The target is Caspase 1 from Latimeria, a coelacanth; the sequence may be one domain of it: MLDFLMDQEVLNEGEYEELKEASSSKREKALQFVDTVRKKGPKASEKFVQSILKEDPNLAQELGLDS
The starting binder is an antibody Fv, with heavy chain HC and light chain LC: VH: QVQLPESGPRLVKPSETLSLTCSVSGESKGGVVIRRTWIRQHPGKGLEWIGNIYPLGLTYYSPSLKTRLTISIDTSKNQFYLRLNSATAADTAVYYCARTPPEYNPDTGGTIKESVWGQGTTVTVSS VL: DIVMTQSPLSLPVTPGEPASISCRSSQSLLDSDGNTYLDWYLQKPGQSPQLLIYLVSNRASGVPDRFSGSGSGTYFTLKISRVEAEDVGVYYCMQDLQAPYTFGQGTKVEIK

This is the structural model for those sequences.
Amino acid sequence: MLDFLMDQEVLNEGEYEELKEASSSKREKALQFVDTVRKKGPKASEKFVQSILKEDPNLAQELGLDS
Amino acid sequence: QVQLPESGPRLVKPSETLSLTCSVSGESKGGVVIRRTWIRQHPGKGLEWIGNIYPLGLTYYSPSLKTRLTISIDTSKNQFYLRLNSATAADTAVYYCARTPPEYNPDTGGTIKESVWGQGTTVTVSS
Amino acid sequence: DIVMTQSPLSLPVTPGEPASISCRSSQSLLDSDGNTYLDWYLQKPGQSPQLLIYLVSNRASGVPDRFSGSGSGTYFTLKISRVEAEDVGVYYCMQDLQAPYTFGQGTKVEIK
Repeated sequence: MLDFLMDQEVLNEGEYEELKEASSSKREKALQFVDTVRKKGPKASEKFVQSILKEDPNLAQELGLDS
Repeated sequence: QVQLPESGPRLVKPSETLSLTCSVSGESKGGVVIRRTWIRQHPGKGLEWIGNIYPLGLTYYSPSLKTRLTISIDTSKNQFYLRLNSATAADTAVYYCARTPPEYNPDTGGTIKESVWGQGTTVTVSS
Repeated sequence: DIVMTQSPLSLPVTPGEPASISCRSSQSLLDSDGNTYLDWYLQKPGQSPQLLIYLVSNRASGVPDRFSGSGSGTYFTLKISRVEAEDVGVYYCMQDLQAPYTFGQGTKVEIK
């Protein structure tokens, strides 16, 4: 997921490293990403949600994104 | 197939809150983000974007309305809402809700963007 | 805010003839992801707007191939190769690059 967000230019390199070092749970990491992504605007938000839906369907279901 | 009827009071008094509901039906589950949007059209004028809501509380508002505006969702009812506080005559318009997947799809390139709008509801702000 | 400017604002047409509408943005609609976020909508009389074209040149589902879009950067064109009576209405360009998302003023297409 982080690599995809870097590839789509949602995250810069400093943000990538900070989030890579953050809390270990997938749910907690995803929720920490929300605050970062919100500040980057609606295109970033769309790409973020899409990356979860595509790459981690189980997490997407846990977060309620597939409804 | 997807239908998005808008509902709410057609007449709102100045200073009161304009409240609308978009009820979504026929929406299919997919691996594509669904953008939920409010747009309005003033009498005899063009289209004005009001705001978007995405999952996880990701909301974006028109700067001109931001201080008065709340957009929210109830996924259990498949509804999303518009609240615009302190209404004035300038808020008189036809209000549309819409849902659109974003064009962006890194894997397939085959997803066709489909933008579906409700029929619109006229809201008049008048004393 | 990105300002979208359409020309002409009124376009009387004869069925069977081509029509062309231009749209200019106050800044480039090219995103760093390589896409250009310019859409076209048609609002037929008494109806809500419906998507015709997205990402400059892609026709939405069910849109006839007589509609085509082109352009890049800040200048875009919608063409109707042979206008039909059902094509009357107001055409809007829209930028979907950054909030606030903005529309052109509209081009009213009507039969002469």
Every structure and every effect below is a computer model's prediction, judged at the interface, and none has been measured. Residues are numbered sequentially along each chain.

## HC 32 and 33, in CDR-H1

Will Val32Tyr and Val33Tyr in HC let the binder engage the target more strongly? No, less strongly, by the model's estimate. In the starting design, Val33 packs on the target's Val49 and Gln50 and gives Gln50 a backbone hydrogen bond, while Val32 only grazes Gln50 and Leu53. With both swaps, neither tyrosine settles into a position that can be trusted. Tyrosine is much larger than valine, so crowding is a plausible cause. The starting design remains the best design so far.

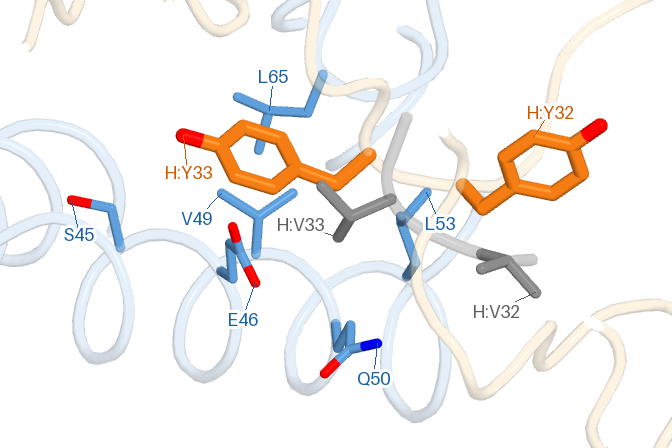
HC Val32Tyr and Val33Tyr near target Val49, Gln50 and Leu53, with the old side chains gray, the new ones orange and the target's residues blue. Dashes in these pictures mark polar contacts in a single prediction; some don't hold up in repeat predictions, and the text doesn't count them.

## HC 102 and 104, LC 32 and 96

Will the target be bound less tightly after Pro102Thr and Tyr104Ser in HC, with Ser32Lys and Asp96Trp in LC? No, about equally tightly, the prediction says. Much changes underneath. HC Pro102 gives up its packing on target Glu46, Tyr104 its packing on Lys47, and LC Asp96 its salt bridge with Lys43. In return, LC Lys32 packs on Glu9, an oppositely charged partner, where Ser32 made a hydrogen bond. Gains and losses may offset each other, but the contacts don't prove it. None of the four swaps is kept.

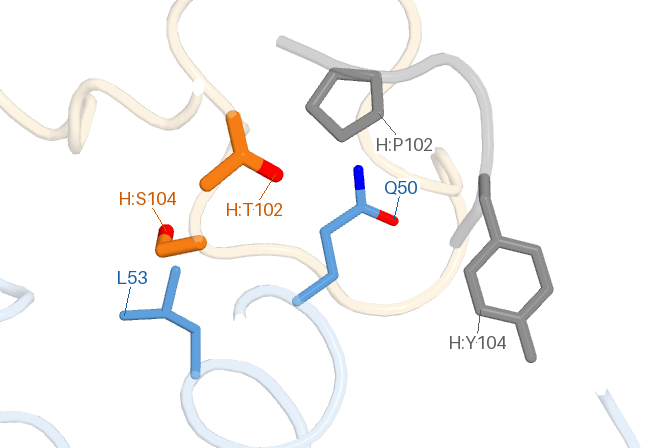
HC Pro102Thr and Tyr104Ser near target Gln50 and Leu53, with the old binder laid onto the new pose.

## HC 102 and 107, in CDR-H3

Rate Pro102Asn with Asp107Glu, both in HC, as a modification to the binder's binding. Neutral, most likely. Asn102 still packs on target Glu46 and adds hydrogen bonds, from its side chain to Glu46 and from its backbone to Gln50. Glu107, though, loses the salt bridge that Asp107 makes with target Lys54, and Val33 lets go of Val49 and Gln50. Keeping the negative charge at 107 is evidently not enough to keep that contact. The best design so far is still the starting one.

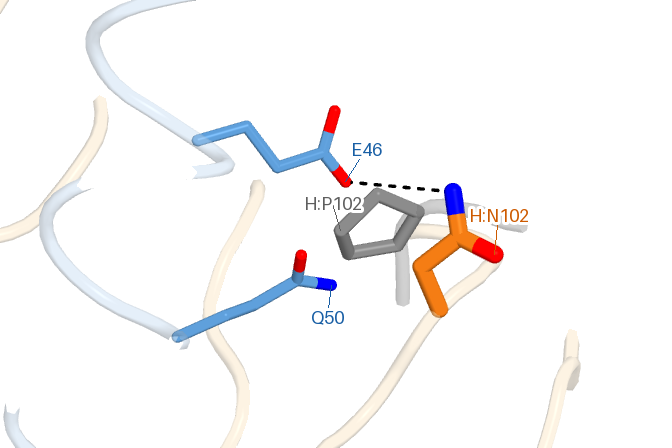
HC Pro102Asn near target Glu46 and Gln50.

## HC 58 and LC 101

Which direction does the affinity for the target move with Leu58Ile in HC and Tyr101Phe in LC? Upward, and by a large predicted step. Yet the contacts hardly explain it: Ile58 packs on the same target residues as Leu58 did (Val34, Arg38 and Ser45), and Phe101 stays on Pro42 just as Tyr101 did. Both swaps are conservative, trading one greasy shape for another and dropping a hydroxyl with no recorded hydrogen bond. Which one matters more is unknown. Both are carried forward in the new best design so far.

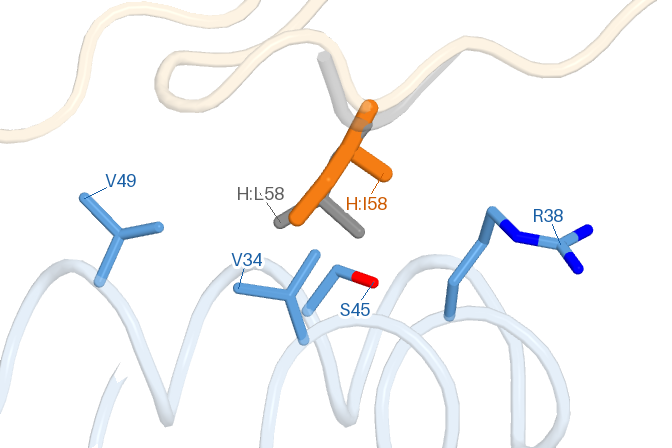
HC Leu58Ile near target Val34, Arg38, Ser45 and Val49.

## HC 102 and 111, in CDR-H3

With Pro102Leu and Thr111Val in HC, would the binder hold onto the target more firmly? Yes, more firmly, according to the model. Pro102 now only brushes target Glu46 and Gln50, whereas Leu102 packs properly on Glu46. Residue 111 has no steady contact before or after. Nearby, Tyr104 gains a hydrogen bond to Glu46 and Leu56 reaches Leu63. Leucine's longer side chain probably fills space better here, though the pair was tried only together. Both swaps join the best design so far.

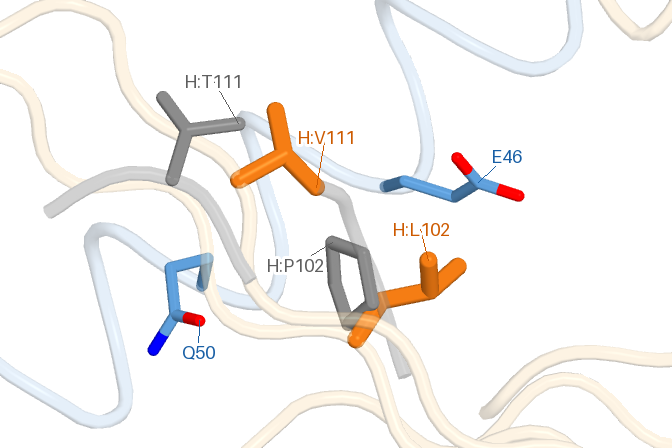
HC Pro102Leu and Thr111Val near target Glu46 and Gln50.

## HC 54 and 60, LC 96 and 97

Would Tyr54His and Tyr60Leu in HC, plus Asp96Tyr and Leu97Gly in LC, hurt how this binder sticks to the target? Yes, it's predicted to hurt badly. Tyr60 packs on target Arg38, Gly41, Pro42 and Ser45, and its side chain hydrogen-bonds to Ser45 and to the backbone of Arg38 and Gly41. Tyr54 holds Glu46, and LC Asp96 pairs with Lys43. None of the four replacements is placed reliably. Leucine cannot make a side-chain hydrogen bond, and tyrosine carries no charge for Lys43, so real losses are likely. The best design so far is unchanged.

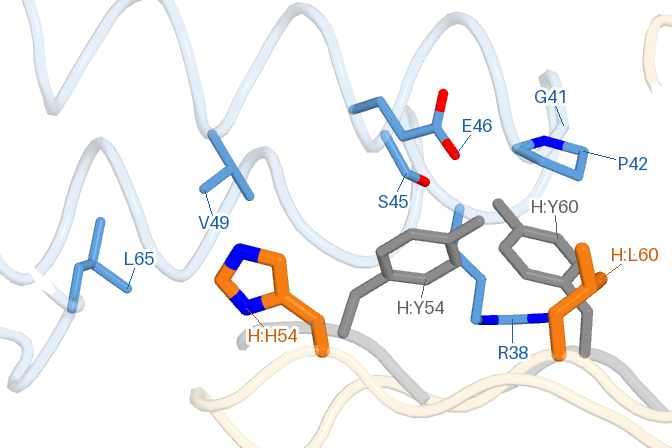
HC Tyr54His and Tyr60Leu near target Arg38, Gly41, Pro42, Ser45 and Glu46, with the variant laid onto the earlier design's pose.

## HC 35 and 102

Will Arg35Pro and Leu102Ile in HC let the binder engage the target more strongly? No, less strongly, as modelled. Arg35 forms a salt bridge with target Glu46, even though it sits near the like-charged Lys43. Pro35 still packs on Glu46 but has no charge to offer. Ile102 merely skims Lys43, Glu46 and Gln50, where Leu102 packed on Glu46. Both changes weaken the hold on Glu46, which probably accounts for the drop. Arg35 and Leu102 stay.

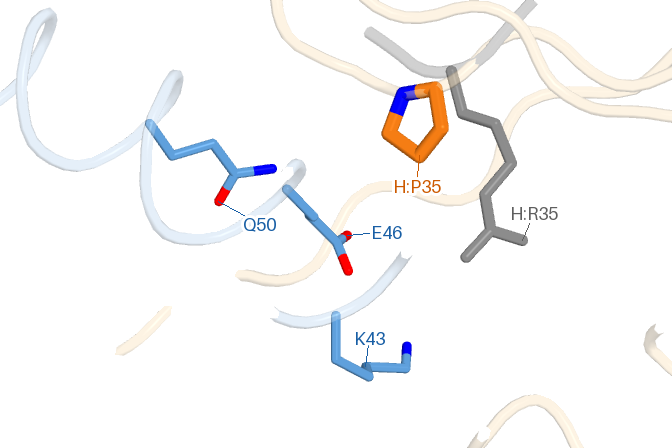
HC Arg35Pro near target Lys43, Glu46 and Gln50.

## HC 31, 35 and 60, LC 96

Will the target be bound less tightly after Gly31Arg, Arg35Phe and Tyr60Asp in HC, with Asp96Gly in LC? Yes, far less tightly, in the model's view. Before the swaps, Gly31 gives target Gln50 a backbone hydrogen bond, Arg35 pairs with Glu46, Tyr60 grips Arg38 through Ser45, and LC Asp96 pairs with Lys43. Afterward no replacement has a dependable position. Phenylalanine and glycine cannot form the two salt bridges, a likely part of the cost, but the four swaps can't be separated. The best design so far stands.

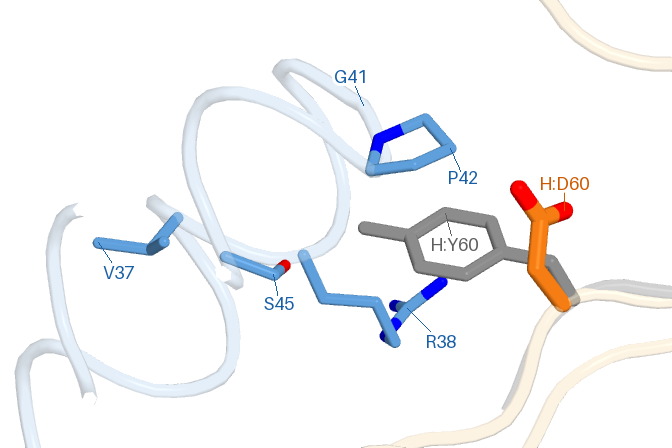
HC Tyr60Asp near target Val37, Arg38, Gly41, Pro42 and Ser45, with the variant laid onto the earlier design's pose.

## HC 31, 35, 54 and 104

Rate Gly31Leu, Arg35Tyr, Tyr54Asn and Tyr104Ser, all in HC, as a modification to the binder's binding. Harmful, most likely, and severely so. Tyr35 does find something, a side-chain hydrogen bond to the backbone of target Pro42 and packing on Glu46. But the salt bridge is gone, Asn54 only skirts Ser45 and Val49, and Ser104 loses everything Tyr104 had on Glu46, Lys47 and Gln50. The whole binder also shifts on the target. Small polar side chains probably can't replace two tyrosine rings. Nothing is carried forward.

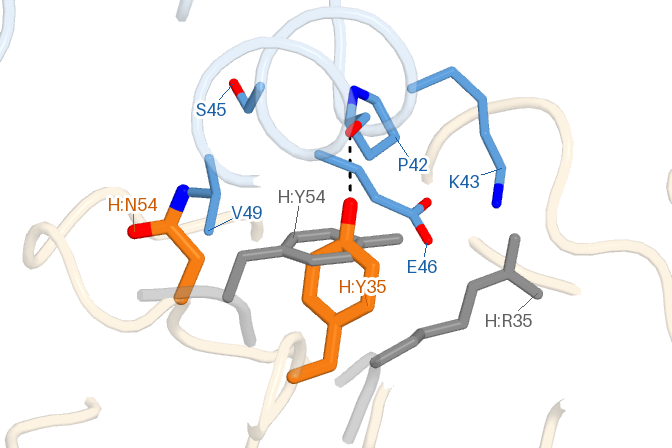
HC Arg35Tyr and Tyr54Asn near target Pro42, Lys43, Ser45, Glu46 and Val49.

## HC 105 and 106, in CDR-H3

Which direction does the affinity for the target move with Asn105Asp and Pro106Ile in HC? Nowhere; it is expected to stay put. Neither residue has a steady contact in the best design so far. Asp105 still has none, while Ile106 now packs on target Gln50, Ser51 and Lys54. That added greasy contact apparently buys little by itself, perhaps because its neighbors here are mostly polar. The two swaps are not adopted.

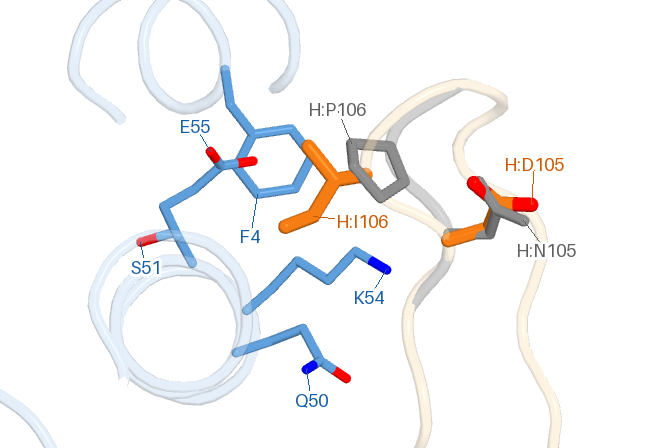
HC Asn105Asp and Pro106Ile near target Phe4, Gln50, Ser51, Lys54 and Glu55, with the old binder laid onto the new pose.

## HC 54 and LC 97

With Tyr54Phe in HC and Leu97Lys in LC, would the binder hold onto the target more firmly? No, far less firmly, the model predicts. Phe54 keeps its ring on target Glu46 and even adds Pro42, but without the hydroxyl it loses the hydrogen bond to Glu46. LC Lys97 touches Lys43 as lightly as Leu97 did, now with like charge facing like. Either change could contribute, and so large a fall is more than these contacts explain. Tyr54 and Leu97 remain.

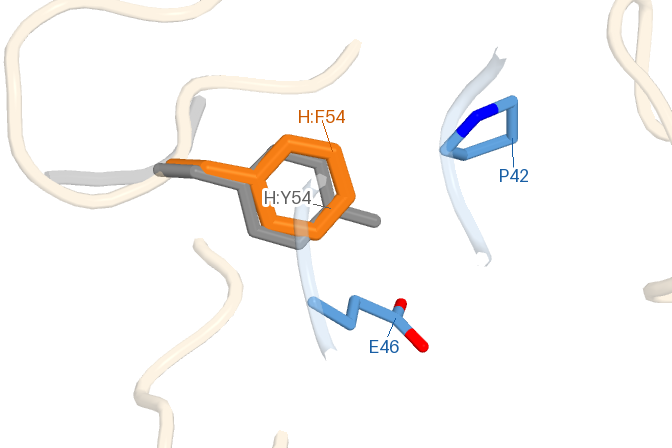
HC Tyr54Phe near target Pro42 and Glu46.

## HC 35 and 55

Would Arg35Trp and Pro55Ile in HC hurt how this binder sticks to the target? Yes, it's predicted to hurt a great deal. Trp35 packs on target Pro42 and Glu46 and hydrogen-bonds to Glu46, yet it cannot form the salt bridge. Ile55 keeps Leu65 and gains Gly64 but leaves Val49. Around them, Leu56 loses Val34 and Ile58 loses Arg38. Losing the charge pair is a probable cause, with the share due to Ile55 unresolved. The best design so far is kept.

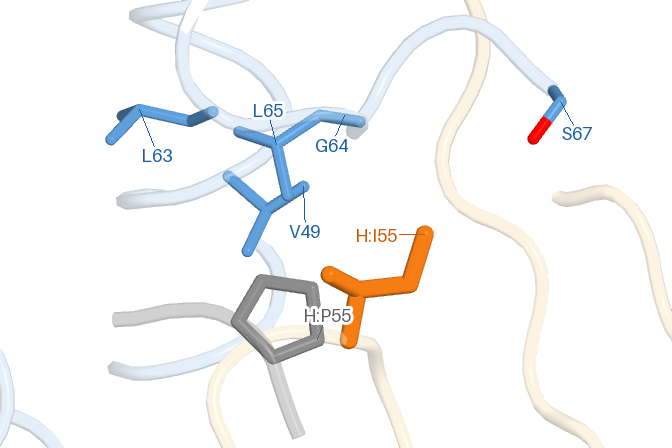
HC Pro55Ile near target Val49, Leu63, Gly64, Leu65 and Ser67.

## HC 58 and 103

Will Ile58Val and Glu103Arg in HC let the binder engage the target more strongly? No, much less strongly, on the model's reckoning. Ile58 packs on target Val34, Arg38 and Ser45, while Glu103 barely reaches Gln50. Neither replacement can be placed with confidence. Valine is smaller than isoleucine and may fill the site less well, but Arg103 reverses a charge at the same time, so the blame can't be assigned. Ile58 and Glu103 stay.

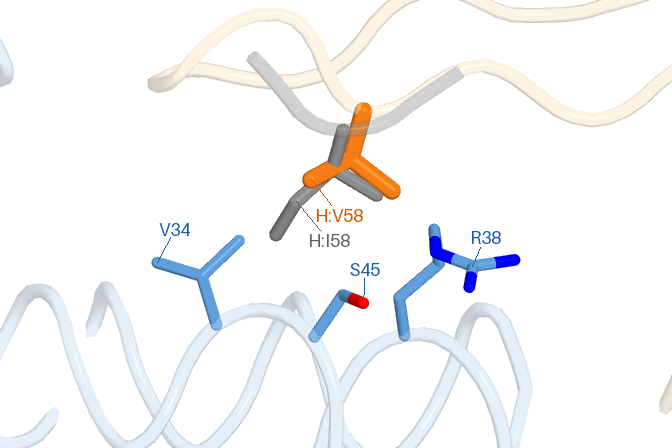
HC Ile58Val near target Val34, Arg38 and Ser45.

## HC 31 and 32, in CDR-H1

Will the target be bound less tightly after Gly31Asp and Val32Leu in HC? Yes, less tightly, by prediction. Asp31 loses the backbone hydrogen bond that Gly31 gives target Gln50, and neighboring Val33 comes off Val49. Leu32 only skims Gln50, Leu53 and Lys54, little different from Val32. The likelier culprit is position 31, where glycine has no side chain to get in the way. Both original residues are retained.

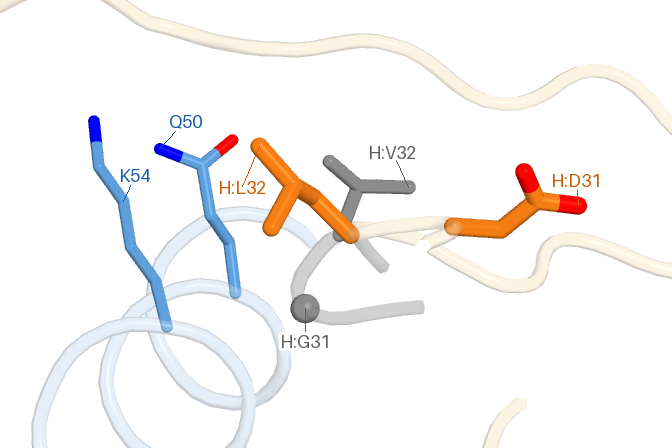
HC Gly31Asp and Val32Leu near target Gln50 and Lys54, with the old binder laid onto the new pose.

## HC 31 and 104

Rate Gly31Val and Tyr104Phe in HC as a modification to the binder's binding. Harmful, most likely. Val31 also loses the backbone hydrogen bond to target Gln50. Phe104 moves to Lys54, giving up Glu46, Lys47 and Gln50, and the binder shifts as a whole. Phenylalanine lacks the hydroxyl needed for Tyr104's hydrogen bond to Glu46, which may help explain the move. The best design so far keeps Gly31 and Tyr104.

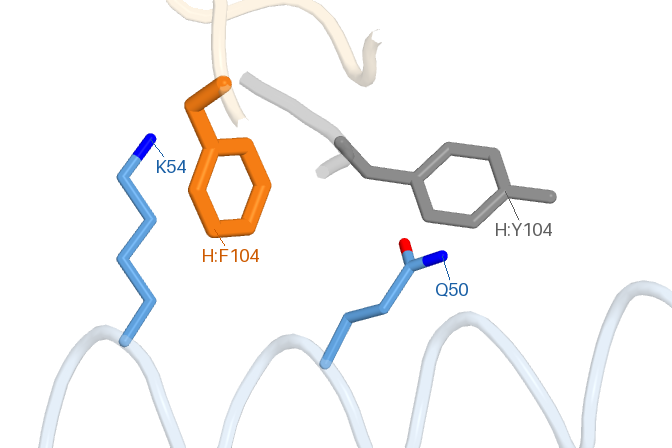
HC Tyr104Phe near target Gln50 and Lys54, with the old binder laid onto the new pose.

## HC 30, 101, 105 and 106

Which direction does the affinity for the target move with Gly30Lys, Pro101Leu, Asn105Asp and Pro106Ile in HC? Upward, the model expects. Gly30 only grazes target Ser67, but Lys30 packs on Asp66, its opposite in charge. Ile106 packs on Phe4 and Lys54, and Arg36 gains a side-chain hydrogen bond to the backbone of Ser67. Residues 101 and 105 touch nothing steadily. Since the 105 and 106 swaps were neutral as a pair, Lys30 or Leu101 probably matters, though a combined effect is possible. All four are carried forward.

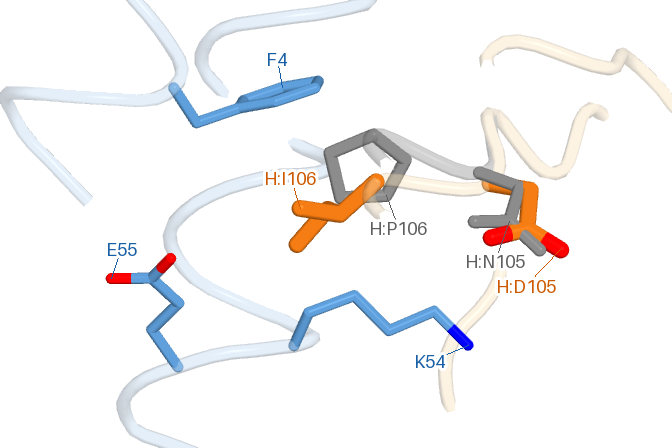
HC Asn105Asp and Pro106Ile near target Phe4, Lys54 and Glu55, with the old binder laid onto the new pose.

This last variant is the overall best, predicted to be far better than the start. It carries Gly30Lys, Leu58Ile, Pro101Leu, Pro102Leu, Asn105Asp, Pro106Ile and Thr111Val in HC, and Tyr101Phe in LC: VH: QVQLPESGPRLVKPSETLSLTCSVSGESKKGVVIRRTWIRQHPGKGLEWIGNIYPLGITYYSPSLKTRLTISIDTSKNQFYLRLNSATAADTAVYYCARTLLEYDIDTGGVIKESVWGQGTTVTVSS VL: DIVMTQSPLSLPVTPGEPASISCRSSQSLLDSDGNTYLDWYLQKPGQSPQLLIYLVSNRASGVPDRFSGSGSGTYFTLKISRVEAEDVGVYYCMQDLQAPFTFGQGTKVEIK

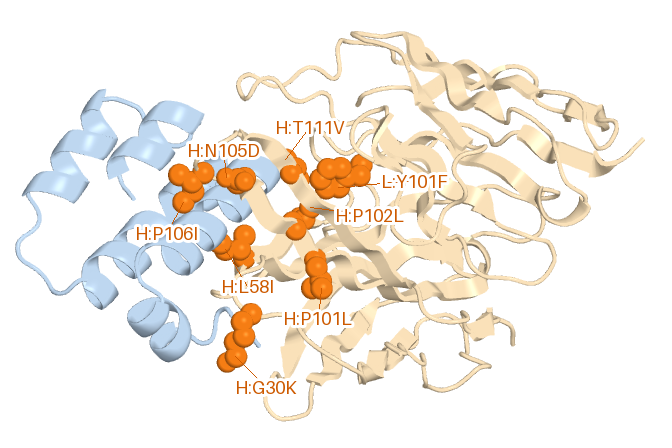
The whole final complex, with the target pale blue, the binder pale orange and the side chains that differ from the start shown as orange spheres.

## What this target wants from a binder

The predictions favor matching the target's charges. HC Arg35 answers Glu46, and proline, phenylalanine, tyrosine and tryptophan there all came in losing variants, though always with other swaps. LC Asp31 and Asp33 face Lys47 and were never varied. LC Asp96 pairs with Lys43; tyrosine and glycine appeared in large losses, but tryptophan in a neutral variant, so its weight is uncertain. HC Lys30 suits Asp66.

Tyrosines at HC 54 and 60 seem worth keeping, for rings that pack and hydroxyls that hydrogen-bond; every replacement tried came in a much weaker variant. Tyr104 looks useful too, although serine there was tolerated in the starting design.

Greasy side chains suit the target's Val34, Leu63 and Leu65, reached by HC Leu56, Pro55 and Ile58. Shape seems to matter: at 58, isoleucine came with a large gain and valine with a large loss. At 102, leucine came with a gain, asparagine and threonine with no change, and isoleucine with a loss.

HC 31 is best left as glycine, whose backbone holds Gln50: arginine, leucine, aspartate and valine all appeared in losing variants. It also looks wise to avoid tyrosines at 32 and 33 together, and to avoid stripping several charged or tyrosine contacts at once. Most swaps were tried in company, so these are leanings, not rules.